The surface that this antibody Fv covers on its target, a bacterial Rieske 2Fe-2S domain-containing protein, is made largely of loops, bordered by strands and a short piece of helix. Acidic side chains lie among prolines, histidines and exposed hydrophobic groups. Every structure and outcome described here is computed, and none rests on a binding measurement.

Target sequence: MTEYKKVCPASEIPEGEAVRVEVDGVPVALVRTEGEIYACHDVCTHEEVPLSEGDIEGTTIECWLHGSCFDLLTGQPTSLPATEPVAIYPVKIDGDDVLVAVDDKKG

Starting antibody: VH: DVQLQESGPSLVKPSQTLSLTCSVTGDSITRGVWSWIRKFPGNRLEYMGYVFYEDWTYYNPSLKSRISITRDTSKNQYYLDLNSVTTEDTATYYCANLKRDYWGQGTLVTVSA VL: DIVLTQSPATLSVTPGNSVSLSCRASQSILDVLHWYQQKSHESPRLLIKYASTLESGIPSRFRGRGRGTRFRLSINSVETEDFGMYFCQQRLSLPITFGGGTKLEIK

Modelled complex:
Amino acid sequence: MTEYKKVCPASEIPEGEAVRVEVDGVPVALVRTEGEIYACHDVCTHEEVPLSEGDIEGTTIECWLHGSCFDLLTGQPTSLPATEPVAIYPVKIDGDDVLVAVDDKKG
Amino acid sequence: DVQLQESGPSLVKPSQTLSLTCSVTGDSITRGVWSWIRKFPGNRLEYMGYVFYEDWTYYNPSLKSRISITRDTSKNQYYLDLNSVTTEDTATYYCANLKRDYWGQGTLVTVSA
Amino acid sequence: DIVLTQSPATLSVTPGNSVSLSCRASQSILDVLHWYQQKSHESPRLLIKYASTLESGIPSRFRGRGRGTRFRLSINSVETEDFGMYFCQQRLSLPITFGGGTKLEIK
């Protein structure tokens, strides 16, 4: 079962930016890019630093520390040094509310 | 026009705690990774650690039991506490946000009996 | 910790001449090597990121190259405002580490 939790107003996520939220103790980066909102785990898989501080280009996010890029749709790293994906979480918009499900498994 | 400014004592005695404040203007510290970096005599730089969130900090292992970095978002300030200092802790201390290339002007702290 | 060794410790140069500074890493850091300039009584200033990318506003006489363990910063036709300290920094792994610096001074 997917359990969505309200995390913040959509208006609080500027285009081209990421904000950090916490959902049931899980750090989540919320990213608005090209008009869409994505959610990924906020911990880079190469070094434990916040991805929400990274730079956004199209549907990728680049780690601020070492420059690995991750695809926001799949979580797969698109450049070294990271070799492991980050978790991607489902997002739902209900009015101005952003809802995220962090216990949803993706293959 | 973002400015970081270090403040605190310029002289600390051995075995005491060195406490510094970084005041940030022009941007909010509720976001960002906020670091402390020090420069020893002889120009050696050491990355000390950062605070991102109250419970998400990083400390250089060389300092691990002596260092604490905290923030107060209501004052838009973040802090360095370094316990049990020795003369080897004499350095210029910088607060910084490395992603944005923001640096304070640095404050010299001398540890001397 | 990843050790960065800079050489030479001091370079004396007449303005108009070109110089090259060396930074060597104790293990591969890919291209995750940044160069900083620090003039007297100033804070460090980022010059080059990821070994070779000039930061915005940095003159094109600065050029970085290298990958792995060996990196160089070149300054073509040194100008009087270029004198000061130069540091390399790696961000591949925490803790972030710096080289010992090269002082560029007038001959």
């Amino acid at each position: 079962m997917t359990e969505y939790k309200k995390v913040c107003p959509a208006s609080e996520i500027p285009e081209g930016e990421a904000v950090r939220v916490e959902v049931d103790g899980v750090p989540v980066a919320l990213v608005r890019t090209e008009g869409e909102i994505y959610a990924c785990h906020d911990v880079c898989t190469h070094e434990e630093v916040p991805l929400s501080e990274g730079d956004i280009e199209g549907t990728t996010i680049e780690c601020w520390l070492h420059g690995s890029c991750f695809d926001l749709l799949t979580g797969q790293p698109t450049s070294l040094p990271a070799t492991e994906p980050v978790a991607i979480y489902p997002v739902k918009i209900d009015g101005d509310d952003v809802l995220v499900a962090v216990d949803d498994k993706k293959g | 026009d973002v400015q970081l400014q270090e403040s605190g004592p310029s002289l600390v005695k051995p075995s005491q705690t060195l406490s510094l404040t970084c005041s940030v203007t022009g941007d909010s510290i509720t976001r960002g990774v906020w670091s402390w970096i020090r420069k020893f005599p002889g120009n050696r730089l050491e990355y000390m650690g950062y605070v991102f969130y109250e419970d998400w900090t990083y400390y250089n292992p060389s300092l691990k039991s002596r260092i604490s970095i905290t923030r107060d978002t209501s004052k838009n300030q973040y802090y360095l506490d370094l316990n049990s200092v020795t003369t080897e802790d004499t350095a210029t201390y910088y607060c910084a946000n490395l992603k944005r290339d923001y640096w304070g002007q640095g404050t010299l702290v001398t540890v001397s009996a | 910790d990843i050790v960065l060794t800079q050489s030479p410790a001091t370079l004396s140069v007449t303005p108009g001449n070109s110089v090259s500074l060396s930074c060597r890493a104790s293990q591969s850091i890919l291209d995750v090597l940044h160069w900083y300039q620090q003039k007297s009584h100033e804070s460090p200033r980022l010059l080059i990121k990821y070994a070779s990318t000039l930061e915005s506003g940095i003159p094109s006489r600065f050029r970085g190259r290298g990958r792995g363990t060996r990196f160089r910063l070149s300054i073509n036709s040194v100008e009087t405002e270029d004198f000061g300290m130069y540091f390399c920094q790696q961000r591949l792994s925490l803790p972030i580490t710096f080289g010992g610096g090269t002082k560029l001074e007038i001959k």

Numbering runs sequentially along each chain and follows no antibody convention. At the outset, the heavy chain meets target E17 to R20, several residues between D42 and D55, and W64, while the light chain covers target H46, E47, L65 to G67 and P81. Each mutant is compared with the parent sequence, meaning the best design so far, and succeeds it only if predicted to bind better.

The light-chain S93T mutant is judged equivalent to the parent sequence in predicted binding. Serine only grazes target E47, and threonine does the same. The added methyl group appears to find nothing useful to do, so serine stays.

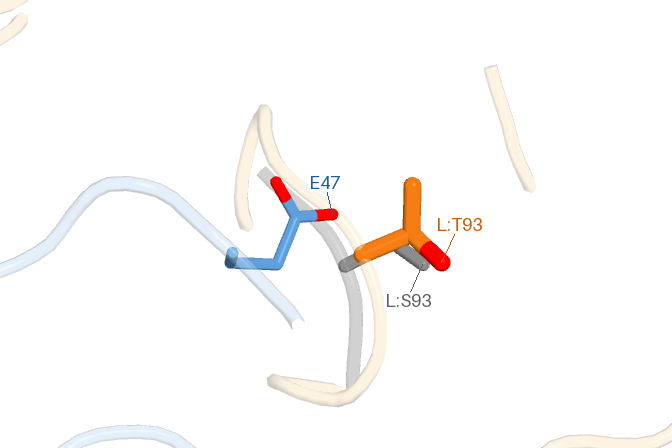
Light-chain S93T beside target E47, with the old side chain in gray, the new one in orange and the target in blue. The close-ups each come from a single predicted structure, whose polar contacts are dashed; the discussion ignores those that don't recur across predictions.

The antibody bearing light-chain R91Y is predicted to stick less well than the parent sequence. Arginine lies against target L65, whereas tyrosine cannot be placed reliably. A flexible side chain may fit beside this leucine more easily than a rigid ring.

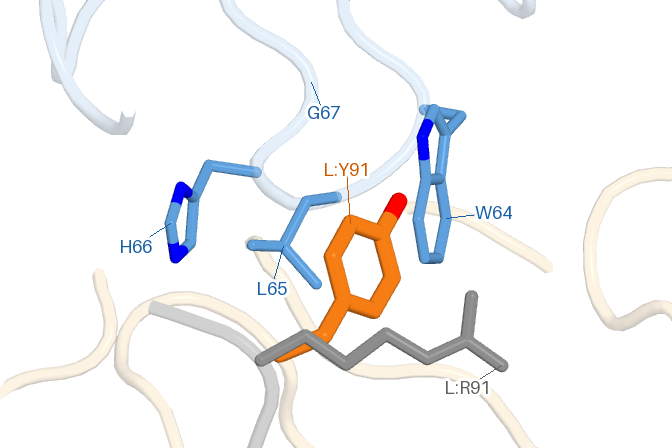
Light-chain R91Y with target W64, L65, H66 and G67.

With heavy-chain V33L + heavy-chain F52K + light-chain V32F, the antibody is expected to engage the target less tightly. In the parent sequence, heavy-chain V33 and F52 share target P50 and E53, reaching W64 and R20 respectively, and light-chain V32 touches target H66. The mutant has no dependable geometry. Enlarged side chains could crowd the interface, or lysine could be repelled by target R20, but these effects cannot be separated.

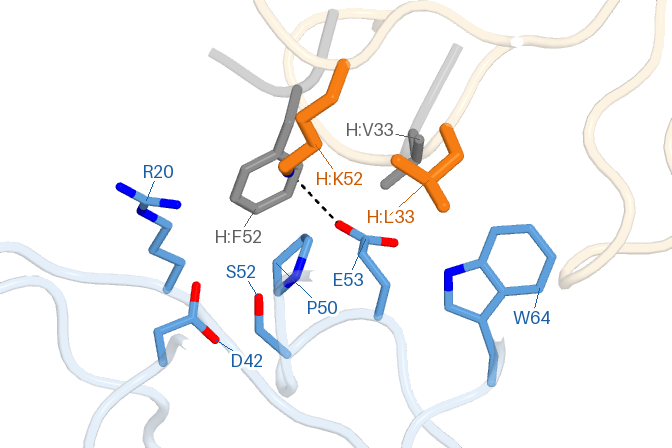
Heavy-chain V33L + F52K among target R20, P50, E53 and W64.

Light-chain L92H registers as a predicted gain in affinity. Leucine rests against target H46 and P81. Histidine keeps the proline contact, and its backbone now forms a hydrogen bond to H46. The flat, polar ring may let this CDR-L3 residue settle more favorably. The replacement enters the parent sequence.

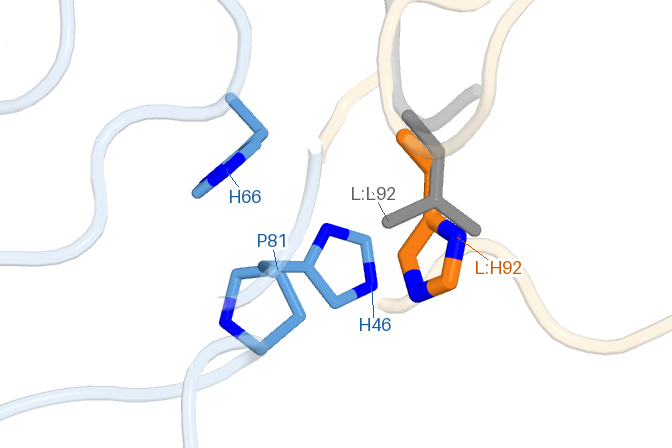
Light-chain L92H with target H46, H66 and P81.

Under heavy-chain W56Y + light-chain Y50L + light-chain L94F, computed affinity falls sharply. The tryptophan spans target D42, V43, V49 and P50, the tyrosine covers target G67, and the leucine touches target E47 and L65. None of the new residues is positioned with confidence. Shrinking the broad indole is one plausible cost, although any of the three could be responsible.

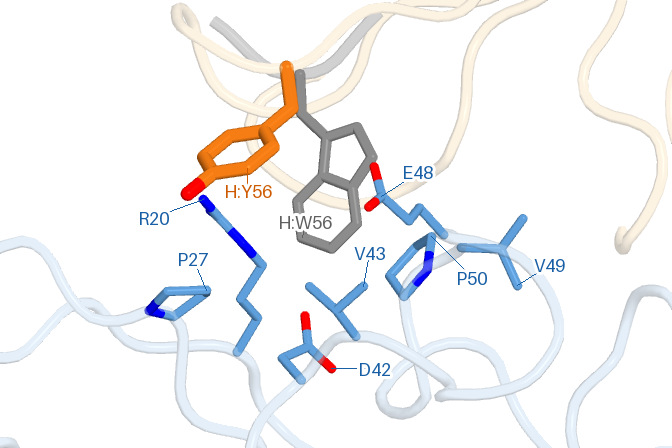
Heavy-chain W56Y with target D42, V43, V49 and P50.

Should heavy-chain F52W be adopted, the target is predicted to be held far more weakly. Phenylalanine sits against target R20, P50 and E53, and no reliable arrangement emerges for tryptophan. Since both are aromatic, the result suggests that the size and shape of the ring matter here.

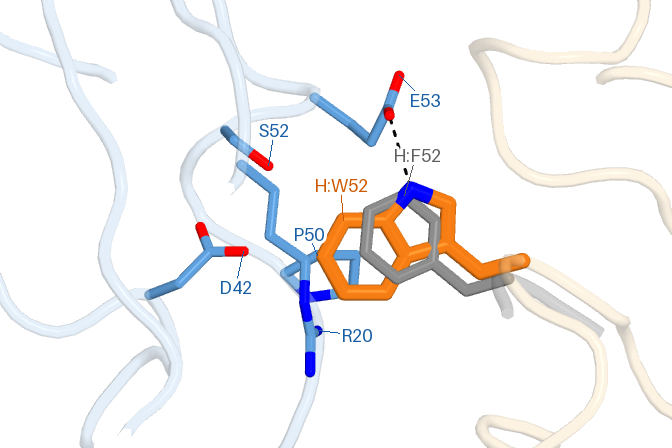
Heavy-chain F52W with target R20, P50 and E53.

The heavy-chain G32N mutant is judged worse than the parent sequence in modelled binding. This CDR-H1 glycine hydrogen-bonds through its backbone to target E53. The placement of asparagine is uncertain, but a side chain may hinder so close an approach.

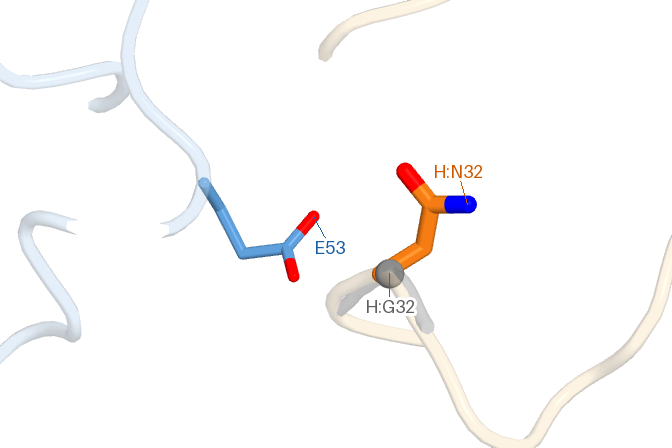
Heavy-chain G32N beside target E53.

The antibody bearing heavy-chain R31K is expected to stick about as well as the parent sequence. Arginine makes a salt bridge with target E17 and a hydrogen bond to the backbone of A18, while lysine merely brushes these residues and E53. Those bonds apparently contribute little, or a nearby positive charge suffices. Arginine is retained.

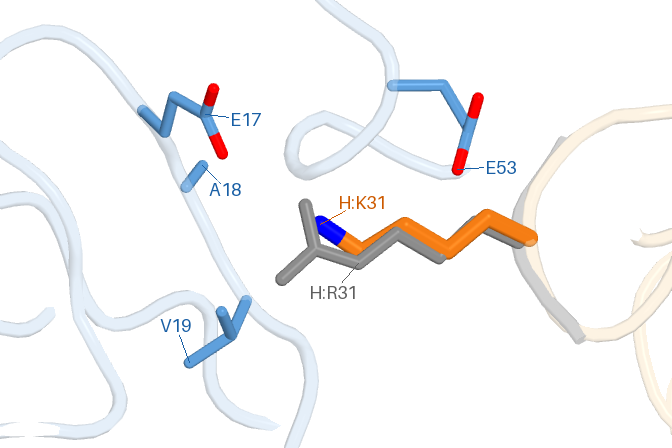
Heavy-chain R31K with target E17, A18, V19 and E53.

With heavy-chain Y53R + heavy-chain E54P + light-chain S93R, the antibody is predicted to engage the target more tightly. Where serine only skims target H46 and E47, light-chain R93 lies against both, forming a hydrogen bond to the H46 backbone and a salt bridge with E47. Heavy-chain R53 keeps the tyrosine's contact with target R20, although it brings like charges together. Heavy-chain position 54 makes no lasting contact before or after.

The reach of light-chain R93 is an attractive explanation, as is a more positive antibody facing an acidic surface, but no replacement is tested alone. All three are carried forward.

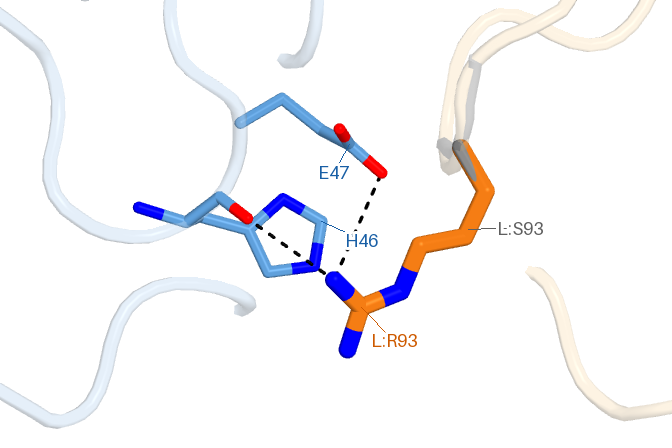
Light-chain S93R with target H46 and E47.

Heavy-chain F52W, made in this new parent sequence, registers as a large predicted loss of affinity. Phenylalanine still meets target R20, P50 and E53, and tryptophan again has no well-defined position. Changing the next two residues in the loop does not seem to make room for it.

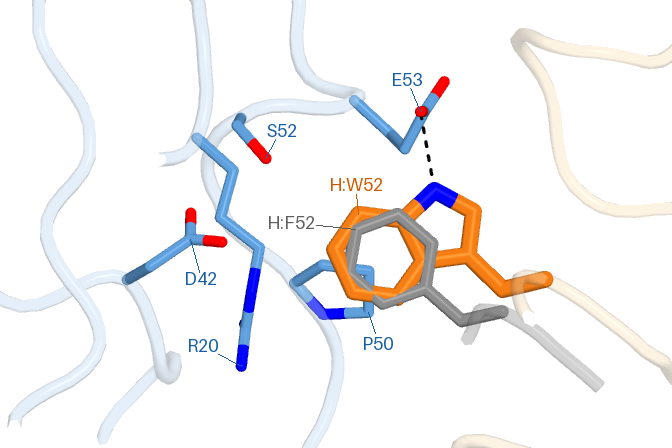
Heavy-chain F52W among target R20, D42, P50, S52 and E53.

Under light-chain L30F, computed affinity rises. Both side chains touch target L80 and P81, but an aromatic face may cover the proline ring better. Nearby, light-chain V32 gains contact with target P81 and light-chain H92 adds a hydrogen bond to target H46, while light-chain R93 ceases to lie against that histidine. A close approach of like charges, between heavy-chain D55 and target E22, also disappears. The benefit may therefore be partly indirect. Phenylalanine joins the parent sequence.

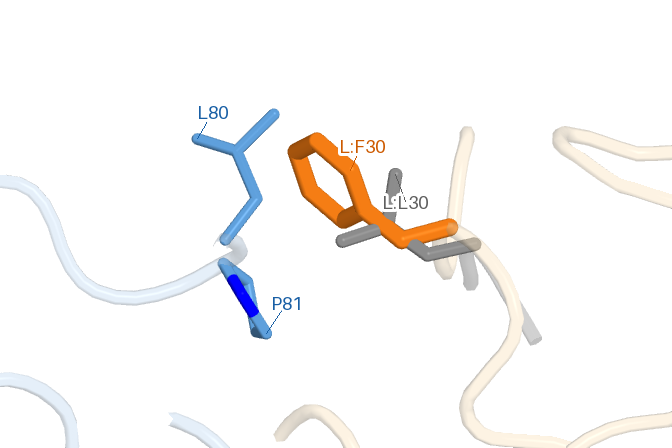
Light-chain L30F with target L80 and P81.

Should heavy-chain W56F + light-chain V32F + light-chain H92L be adopted, a far weaker hold on the target is expected. The mutant shrinks the ring over target V43, V49 and P50, enlarges the valine beside target H66 and P81, and removes the histidine bonded to target H46. Its own contacts are unresolved. Reversing the earlier histidine replacement probably contributes, though its share is unknown.

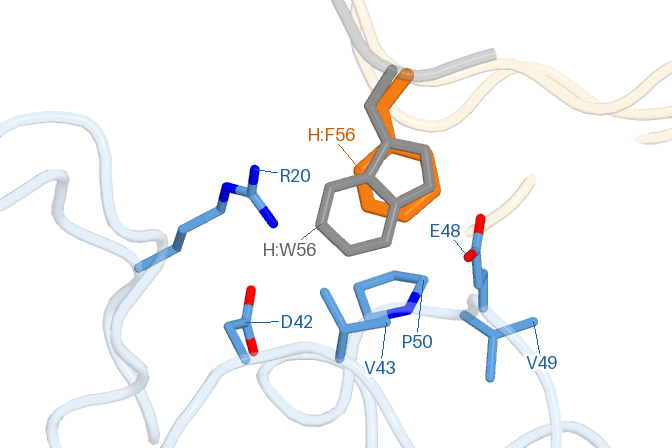
Heavy-chain W56F with target D42, V43, V49 and P50.

The heavy-chain G32L mutant is judged far worse in predicted binding. Leucine leans on target E53, but the backbone hydrogen bond made by glycine is gone, and heavy-chain F52 loses contact with the same glutamate. Heavy-chain D55 again approaches target E22. A new backbone bond from heavy-chain V33 to target E53, and contact between heavy-chain Y50 and target W64, apparently fail to compensate.

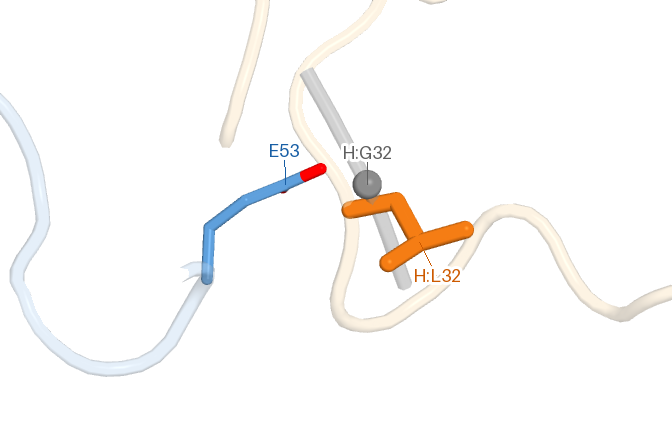
Heavy-chain G32L beside target E53.

The antibody bearing heavy-chain Y50L + heavy-chain F52V + light-chain L94V is predicted to stick much less well. In the parent sequence, the tyrosine bonds to the backbone of target E48 and touches V49, the phenylalanine covers target R20, P50 and E53, and the leucine meets target E47 and L65. No trustworthy arrangement is found for the mutant. All three side chains shrink and a hydroxyl is lost, which plausibly leaves the interface underfilled.

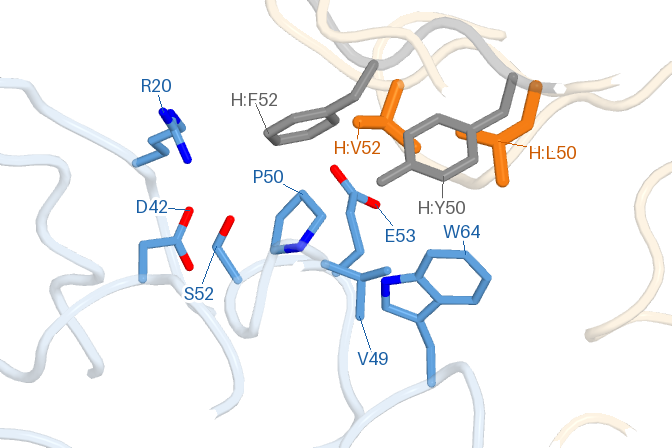
Heavy-chain Y50L + F52V with target R20, V49, P50, E53 and W64.

With light-chain V32I, the antibody is expected to engage the target less tightly. Isoleucine touches target H66 and P81 just as valine does, and light-chain R93 even regains its packing against target H46. The contacts do not explain the loss.

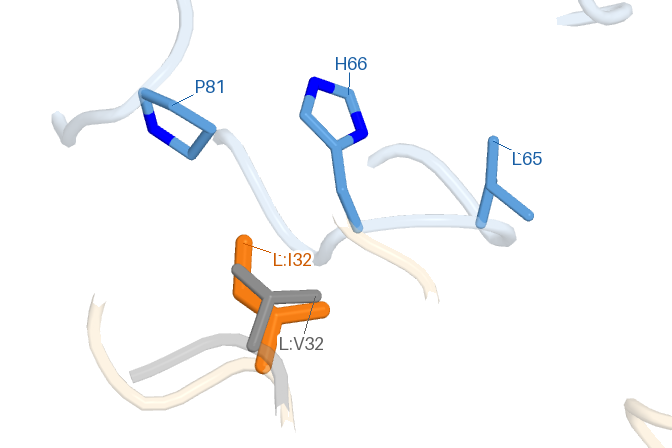
Light-chain V32I with target L65, H66 and P81.

Heavy-chain V33W + heavy-chain Y50H + light-chain H92S registers as a large predicted drop in affinity. The original valine fits against target E53 and W64, the tyrosine reaches the backbone of target E48, and the histidine engages target H46 and P81. The new side chains cannot be located with confidence. Crowding at the first site and lost contacts at the others are both possible.

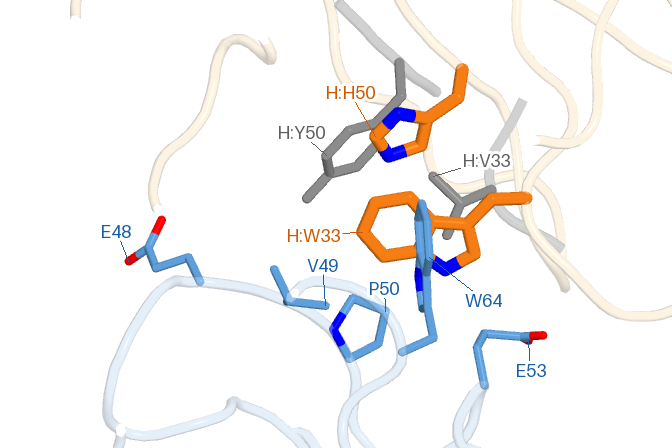
Heavy-chain V33W + Y50H with target E48, V49, P50, E53 and W64.

Under heavy-chain G32A, modelled affinity falls steeply. Alanine scarcely reaches target E53, the backbone hydrogen bond is lost, and heavy-chain F52 again parts from that glutamate. Heavy-chain Y50 and W56 gain contacts with target W64 and R20 respectively, to no net benefit. Taken with asparagine and leucine, this suggests that even a methyl group disturbs the fit that glycine allows.

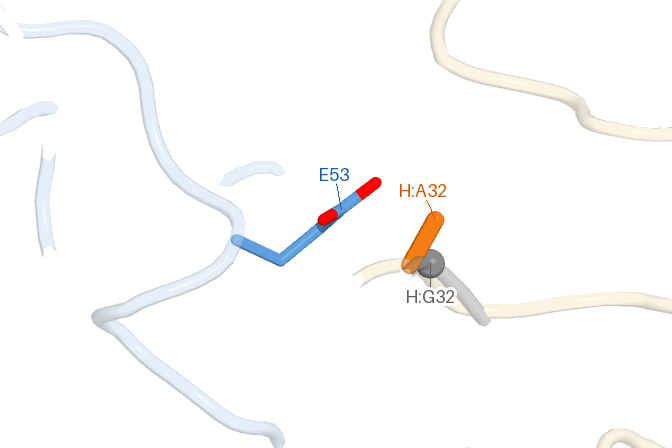
Heavy-chain G32A beside target E53.

The best design combines heavy-chain Y53R + E54P with light-chain L30F + L92H + S93R. It is predicted to bind far better than the starting antibody, and its interface is modelled with moderate confidence.

Final antibody: VH: DVQLQESGPSLVKPSQTLSLTCSVTGDSITRGVWSWIRKFPGNRLEYMGYVFRPDWTYYNPSLKSRISITRDTSKNQYYLDLNSVTTEDTATYYCANLKRDYWGQGTLVTVSA VL: DIVLTQSPATLSVTPGNSVSLSCRASQSIFDVLHWYQQKSHESPRLLIKYASTLESGIPSRFRGRGRGTRFRLSINSVETEDFGMYFCQQRHRLPITFGGGTKLEIK

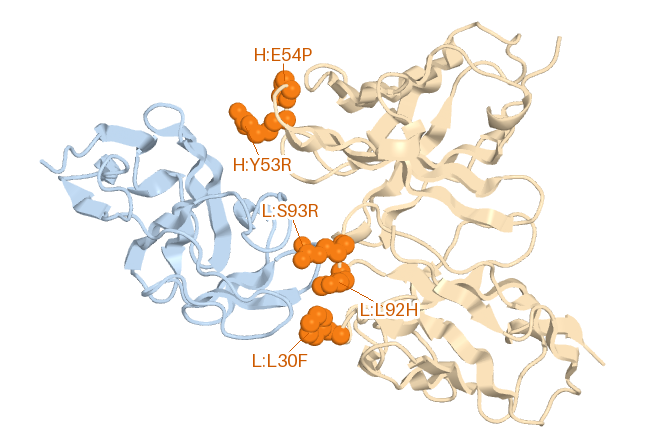
The final complex, with the target in pale blue, the antibody in pale orange and the side chains that differ from the start as orange spheres.

On the heavy-chain side, the predictions favor preserving the existing fit: glycine at position 32 for the backbone bond to target E53, and phenylalanine at 52 against target R20, P50 and E53. They also support a compact heavy-chain V33 beside target W64, heavy-chain Y50 bonded to the target E48 backbone, and the broad heavy-chain W56 over target V43, V49 and P50, although these three are varied only in combinations. Heavy-chain position 31 accepts arginine or lysine. Heavy-chain K99 pairs with target D55 but is untested.

On the light-chain side, the predictions favor phenylalanine at 30 over target L80 and P81, a hydrogen-bonding histidine at 92 beside target H46, valine at 32 against target H66 and arginine at 91 along target L65. Light-chain R93 is favored together with its two heavy-chain companions; in the final model it bonds to the target H46 backbone and touches E47, without the earlier salt bridge. The changes to avoid are a side chain at heavy-chain 32, tryptophan at heavy-chain 52, tyrosine at light-chain 91, extra bulk at light-chain 32, and resizing several closely packed residues at once.